# A nanobody against a Micrococcales nucleotidyltransferase

The target is a nucleotidyltransferase family protein from Micrococcales. Its site combines helices, strands and loops, with hydrophobic patches bordered by charged side chains.

Target sequence: MGTVTRQSESLRAAIACHRDALDAILARYAATNPRIFGSVARGDATPDSDIDLMVDLLPRRGNELLRVSGIAEELSEVLGTRVDVVTASLLRGEVSSTALADLVRV

Starting nanobody sequence: QVQLQESGGGLVQPGGSLRLSCAASGSIGRFYIMGWYRQAPGKQREPVAISLSERITFYAEPVKGRFTISRDNAQNKVYLQMNSLKPEDTAVYYCWLLVVRTEEISWGQGTQVTVSS

Nothing here has been assayed: all structures and effects on binding are computed predictions. Residues are numbered sequentially along each chain, without an antibody numbering scheme.

At the outset, the binder's CDR1 and CDR3 loops meet the helical stretch around target Glu73. CDR2 reaches target Leu65, Leu90 and the acidic Asp52 and Asp84, while the framework rests against target Leu100 and Val104. Each variant is built on, and compared with, the best design so far, called the working design.

## CDR1 and CDR3 along the helical stretch

The I33T variant is set against the starting design, and its predicted binding is far inferior. Binder Ile33, in CDR1, only grazes target Leu65 and Ser69, yet with threonine the nanobody cannot be placed reliably on the target. A smaller, more polar side chain may support the loop or the nearby hydrophobic surface poorly. The mutation is dropped.

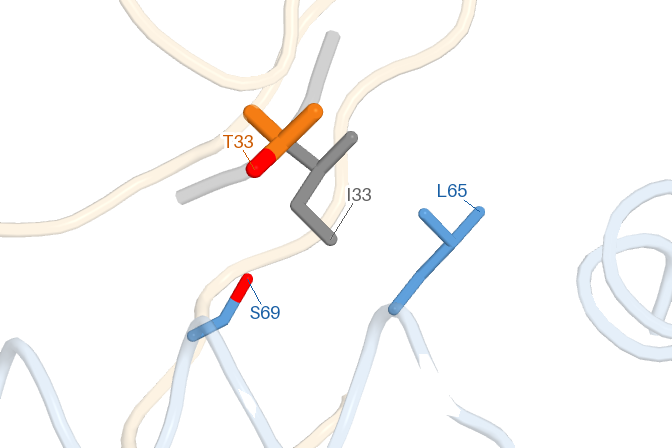
I33T beside target Leu65 and Ser69, with the old side chain gray, the new one orange and target residues blue. The close-ups each come from a single predicted structure, whose polar contacts are dashed; only those that persist from model to model count as bonds in the text.

Engineered into the starting design, I33L tightens predicted binding. Leucine touches target Leu65 and Ser69 as lightly as isoleucine does, but binder Leu52 gains a contact with target Val68. Position 33 appears to favor hydrophobic bulk, whose shape may influence how its neighbors fit. Leu33 enters the working design.

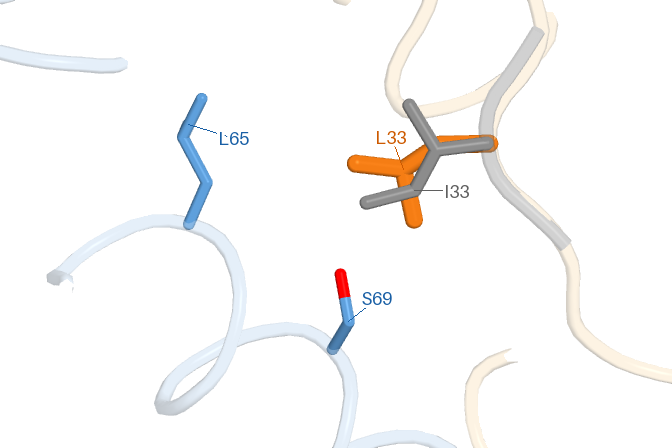
I33L with target Leu65 and Ser69.

R101K, in CDR3, registers as essentially no change in predicted binding. In the working design, binder Arg101 lies against target Glu73. Lysine keeps that contact and makes a salt bridge to target Glu77, but the added ion pair brings no evident benefit, and arginine stays.

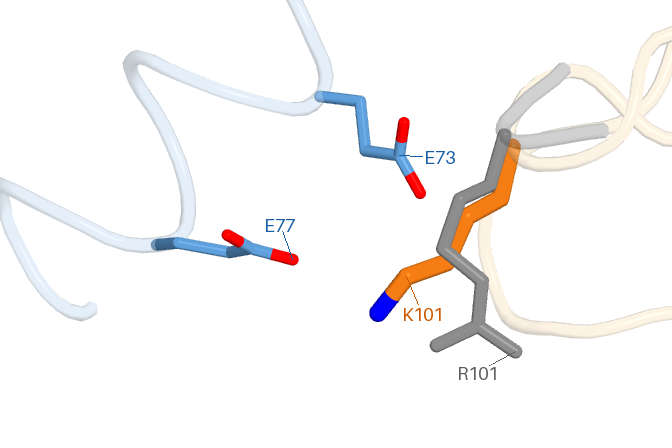
R101K with target Glu73 and Glu77.

## CDR2 at the acidic pair and hydrophobic patch

Under R55K, I56V and W96F together, predicted affinity goes down. Binder Lys55 preserves the salt bridges to target Asp52 and Asp84, but the shorter Val56 only brushes target Val86 and Leu90. In CDR3, Phe96 lacks the indole NH that bonds to the backbone of target Leu103, and it settles against Val104 instead. Binder Leu33 and Ile50 pick up contacts with Leu103. The lost bond and looser packing are both plausible costs, though neither is isolated, and the set is discarded.

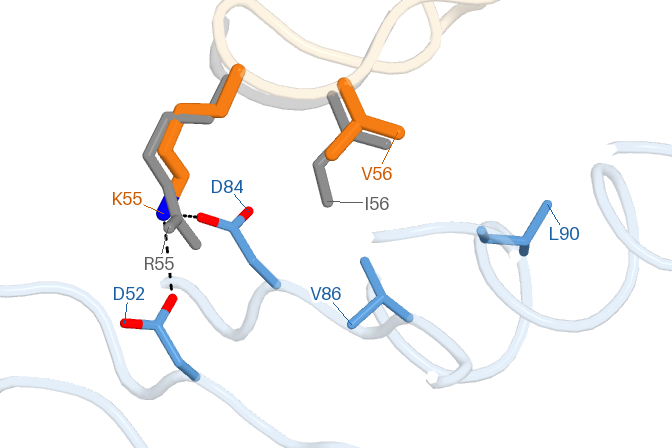
I56V and R55K with target Asp52, Asp84, Val86 and Leu90.

The F58I variant is compared with the working design, and its modelled binding is about the same. Binder Phe58 covers target Leu65, Leu90, Gly93 and Val95, and isoleucine exchanges Gly93 for Leu100. Elsewhere, binder Leu52 shifts from target Val68 to Leu65, and binder Phe31 loses target Ala72. This patch seems to accept aliphatic and aromatic side chains alike. The working design is unchanged.

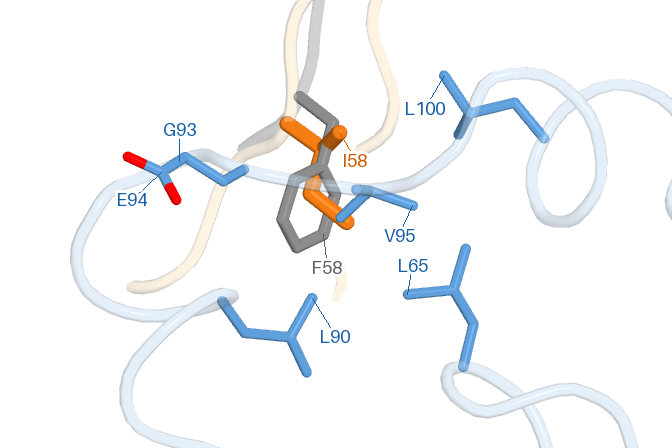
F58I with target Leu65, Leu90, Gly93, Glu94, Val95 and Leu100.

## Between helix and strand, and the neighboring loop

Introduced into the working design, F31Y strengthens predicted binding. The ring keeps its place against target Ala72, Glu73, Ser76 and Arg82, while the new hydroxyl forms a hydrogen bond to the backbone of target Val83. Binder Arg30 also gains a backbone hydrogen bond to target Arg82. The likely advantage is that tyrosine adds directional bonding without giving up any packing. Tyr31 is carried forward.

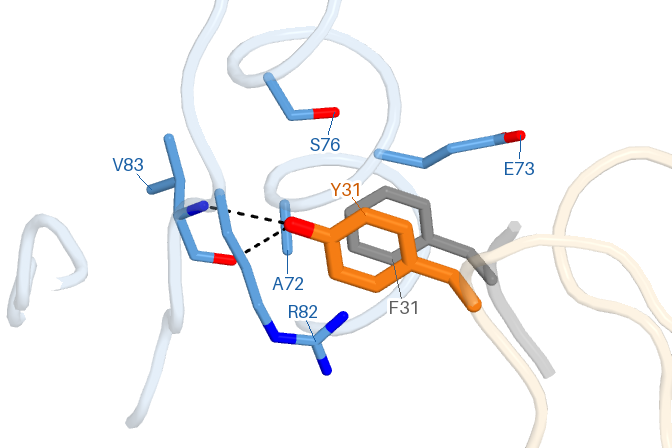
F31Y with target Ala72, Glu73, Ser76, Arg82 and Val83.

The combination of Y31E, F58K and I105F marks a large predicted regression, and no dependable arrangement of the complex emerges. Beforehand, binder Tyr31 sits beside target Glu73, Phe58 covers the patch around target Val95, and Ile105 meets target Leu103, Arg105 and Val106. Replacing two well-packed rings with charges could be costly, since charged groups resist leaving water, but the three effects cannot be separated. None is kept.

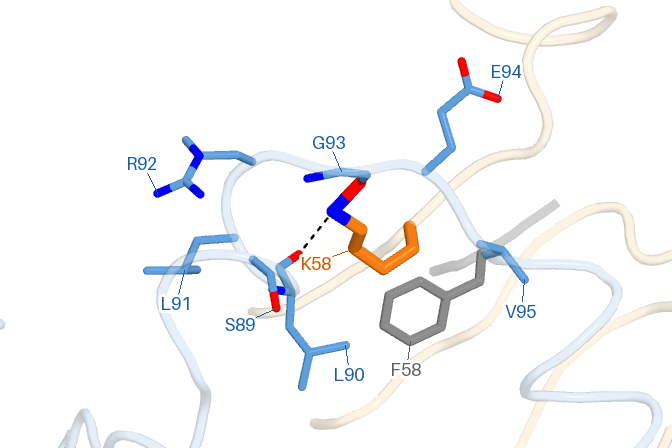
F58K with the target segment from Ser89 to Val95.

Under R30K, F58I and R101K, computed affinity goes up. Binder Lys30 retains the backbone bond to target Arg82, and Ile58 rests on target Gly93, Val95 and Leu100, giving up Leu65, Leu90 and Glu94. Binder Arg101 by now pairs with both target Glu73 and Glu77, whereas lysine keeps only the Glu77 bridge. Binder Leu52 gains target Leu65, and binder Arg55 gains target Phe37 and Val86.

F58I and R101K were each neutral in an earlier background, so the gain could come from R30K or from the combination. All three join the working design.

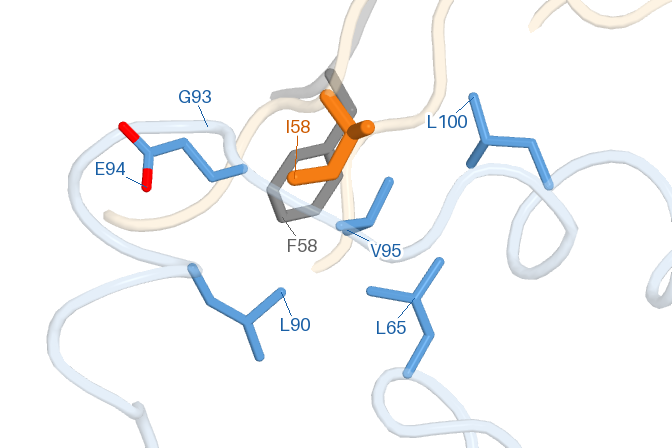
F58I with target Leu65, Leu90, Gly93, Glu94, Val95 and Leu100.

## The helical face from Leu65 to Glu73

The G29S variant is set against the working design, and its predicted binding is inferior. Binder Gly29 has no persistent target contact, and serine only skims target Glu73. However, binder Lys30 loses its bond to target Arg82, and binder Ile50 loses target Leu100. Glycine allows backbone shapes that other residues disfavor, which may help CDR1 lie correctly. Gly29 stays.

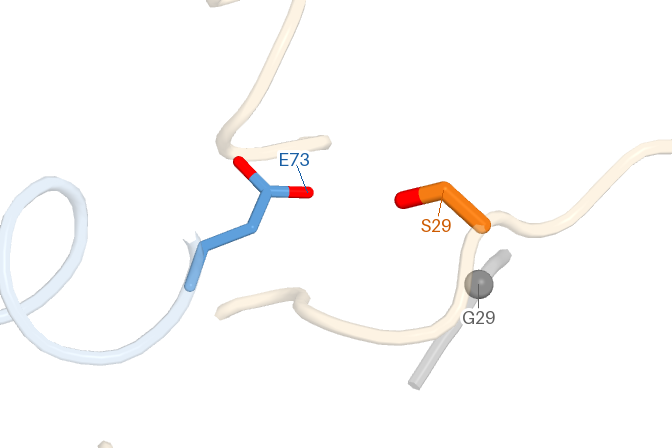
G29S with target Glu73.

Built into CDR2, L52V tightens modelled binding. Leucine touches target Leu65 and Val68, and valine only Leu65. Binder Ile58 now reaches Leu65 too, and binder Lys101 adds a salt bridge to target Glu73, although binder Glu54 approaches the like charge of target Asp50. A more compact side chain may let the surrounding loops seat better. Val52 is adopted.

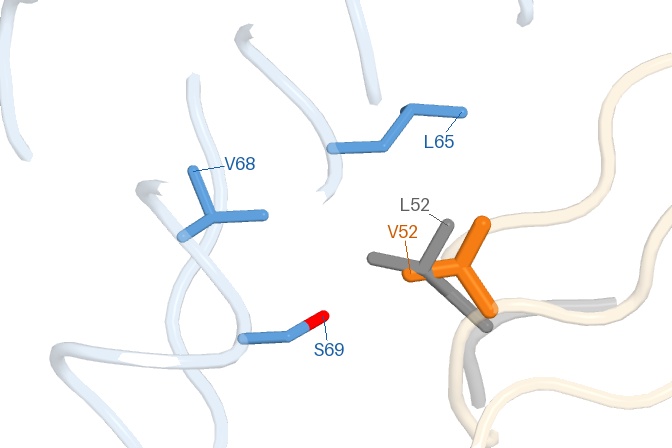
L52V with target Leu65, Val68 and Ser69.

Y31S represents a predicted step back from the working design. Of tyrosine's target partners, serine retains only Glu73, and the bond to Val83 disappears. Binder Lys30, Ile50 and Ile58 also lose their links to target Arg82, Leu100 and Leu65, respectively. A hydroxyl apparently cannot do this job without the ring that gives it reach. Tyr31 remains.

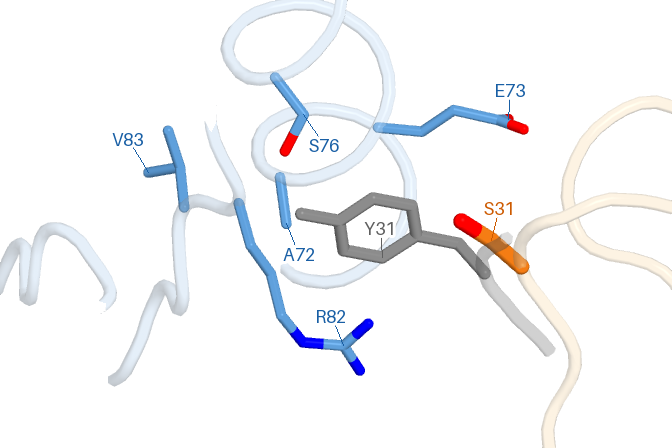
Y31S with target Ala72, Glu73, Ser76, Arg82 and Val83.

With V52H, expected affinity falls. Histidine keeps valine's contact with target Leu65, adds a hydrogen bond to that residue's backbone and reaches target Ser69, so the contacts alone do not explain the decline. Fitting a larger, polar ring here may cost more than its bond repays. Valine is retained.

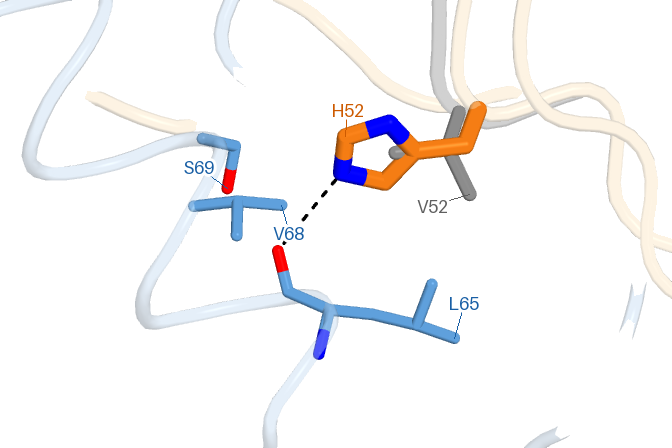
V52H with target Leu65, Val68 and Ser69.

## CDR1 beside Glu73 and Arg82

The Y31K variant is weighed against the working design, and its predicted binding is far weaker. Lysine still bonds to the backbone of target Val83 and touches Ala72 and Glu73, but it leaves Ser76 and Arg82. Binder Lys101 loses its packing and salt bridge with target Glu73, and binder Ile58 loses target Leu65, while binder Arg55 gains packing against target Asp52. The Val83 bond seems insufficient without the ring, and the new charge may compete with Lys101. The variant is set aside.

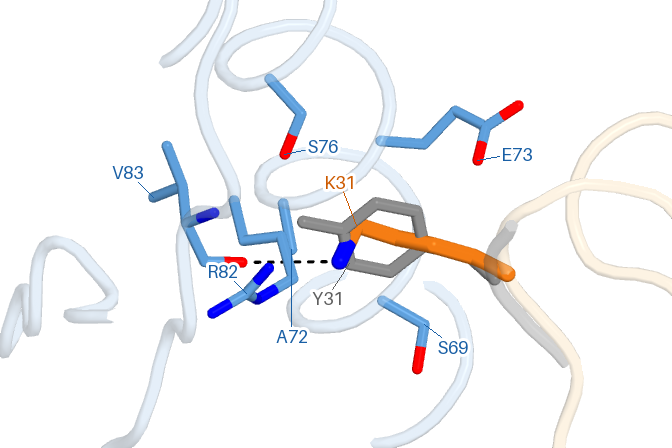
Y31K with target Ser69, Ala72, Glu73, Ser76, Arg82 and Val83.

Engineered in together, K30W, Y31V and I56V loosen predicted binding. Binder Trp30 spreads over target Glu73, Ser76, Glu77 and Gly80 through Arg82, and its backbone bond goes to Glu73 in place of Arg82. Binder Val31 meets target Ser69, Ala72 and Glu73, also making a backbone bond to Glu73, but has no link to Val83. Binder Val56 keeps target Val86 and Leu90.

Farther away, binder Leu33 and Leu98 gain contacts, while binder Tyr37, Val52 and Arg55 lose theirs with target Leu100, Leu65 and Val86, respectively. A rearranged CDR1 may unsettle the wider interface, though no single mutation can be blamed. All are dropped.

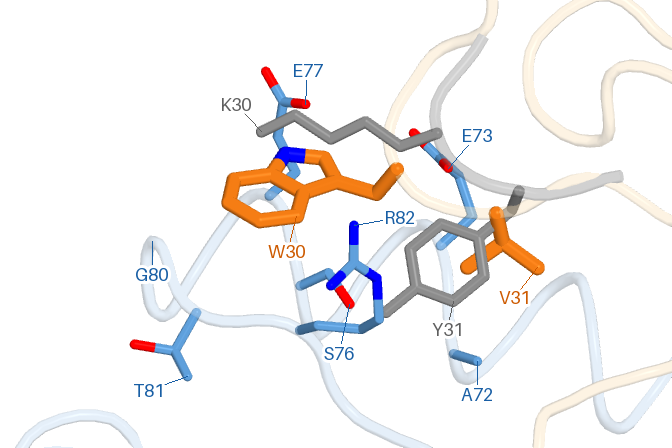
Y31V and K30W with target Ala72, Glu73, Ser76, Glu77, Gly80, Thr81 and Arg82.

K30R, Y31F and I105F together amount to a large predicted regression. Binder Phe31 preserves the ring contacts but cannot bond to target Val83, and binder Arg30 merely grazes target Arg82, without the backbone bond. Binder Phe105 presses more closely than isoleucine on target Leu103 and Val104, while binder Trp96 loses its bond to Leu103. Binder Ile58 and Val100 also lose packing. The earlier designs tolerate Arg30 with Phe31, so crowding by Phe105 may contribute, but it is not tested alone. The working design stands.

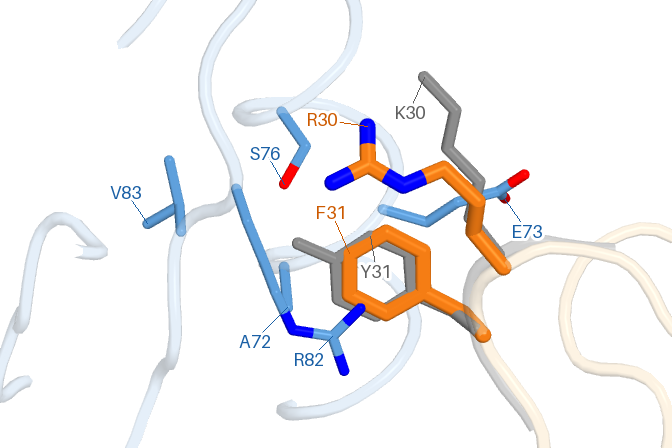
Y31F and K30R with target Ala72, Glu73, Ser76, Arg82 and Val83.

Under Y31D, predicted affinity drops sharply. Aspartate gives up all of tyrosine's target partners except Glu73, which carries the same charge. Binder Lys30 loses its bond to target Arg82, and binder Ile58 and Lys101 lose packing against target Leu65 and Glu73, respectively. Repulsion added to the loss of the ring would explain why aspartate fares worse than serine. The mutation is rejected.

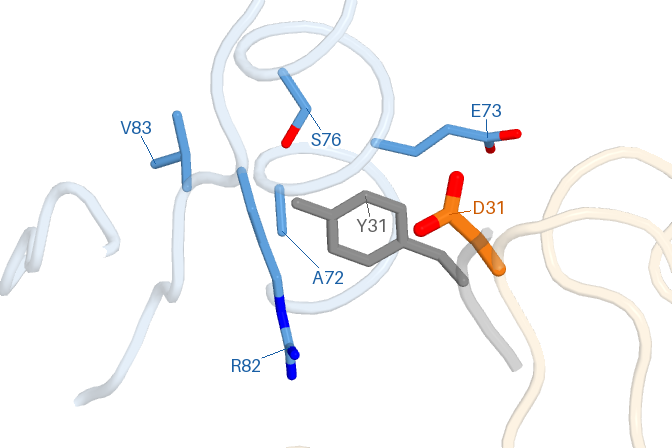
Y31D with target Ala72, Glu73, Ser76, Arg82 and Val83.

## The whole interface

The best design carries R30K, F31Y, I33L, L52V, F58I and R101K, and is predicted to bind far better than the start, with a confidently modelled interface.

Final sequence: QVQLQESGGGLVQPGGSLRLSCAASGSIGKYYLMGWYRQAPGKQREPVAISVSERITIYAEPVKGRFTISRDNAQNKVYLQMNSLKPEDTAVYYCWLLVVKTEEISWGQGTQVTVSS

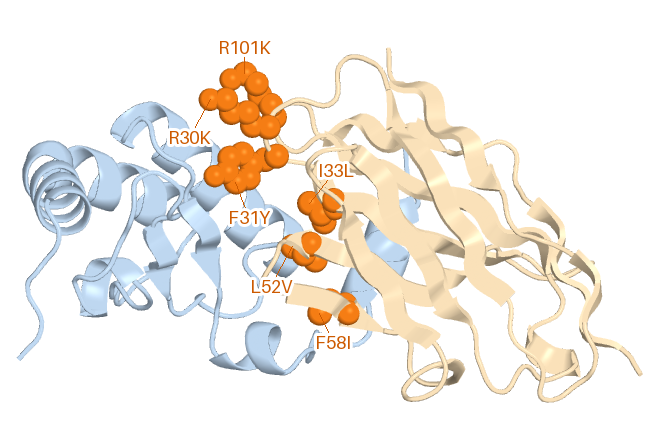
The final complex, with the target pale blue, the binder pale orange and side chains that differ from the start as orange spheres.

The predictions most clearly favor tyrosine at binder position 31, where one side chain supplies both a ring against target Ala72, Glu73, Ser76 and Arg82 and a hydrogen bond to Val83. Around it they favor glycine at 29, leucine at 33 and a backbone at 30 that can bond to target Arg82.

In CDR2, they favor compact valine at 52 against target Leu65 and a hydrophobic residue, isoleucine or phenylalanine, at 58. Positive side chains at binder 55 and 101 complement target Asp52 and the Glu73 and Glu77 pair. Binder Ile56, Trp96 and Ile105 are best left alone, although they change only in combinations. The framework contacts with target Leu100 and Val104 are present at both start and finish but are not tested by mutation.

The predictions disfavor small or charged residues at binder 31, serine at 29, threonine at 33 and histidine at 52. They also caution against pursuing extra local contacts at the expense of the fit elsewhere on the interface.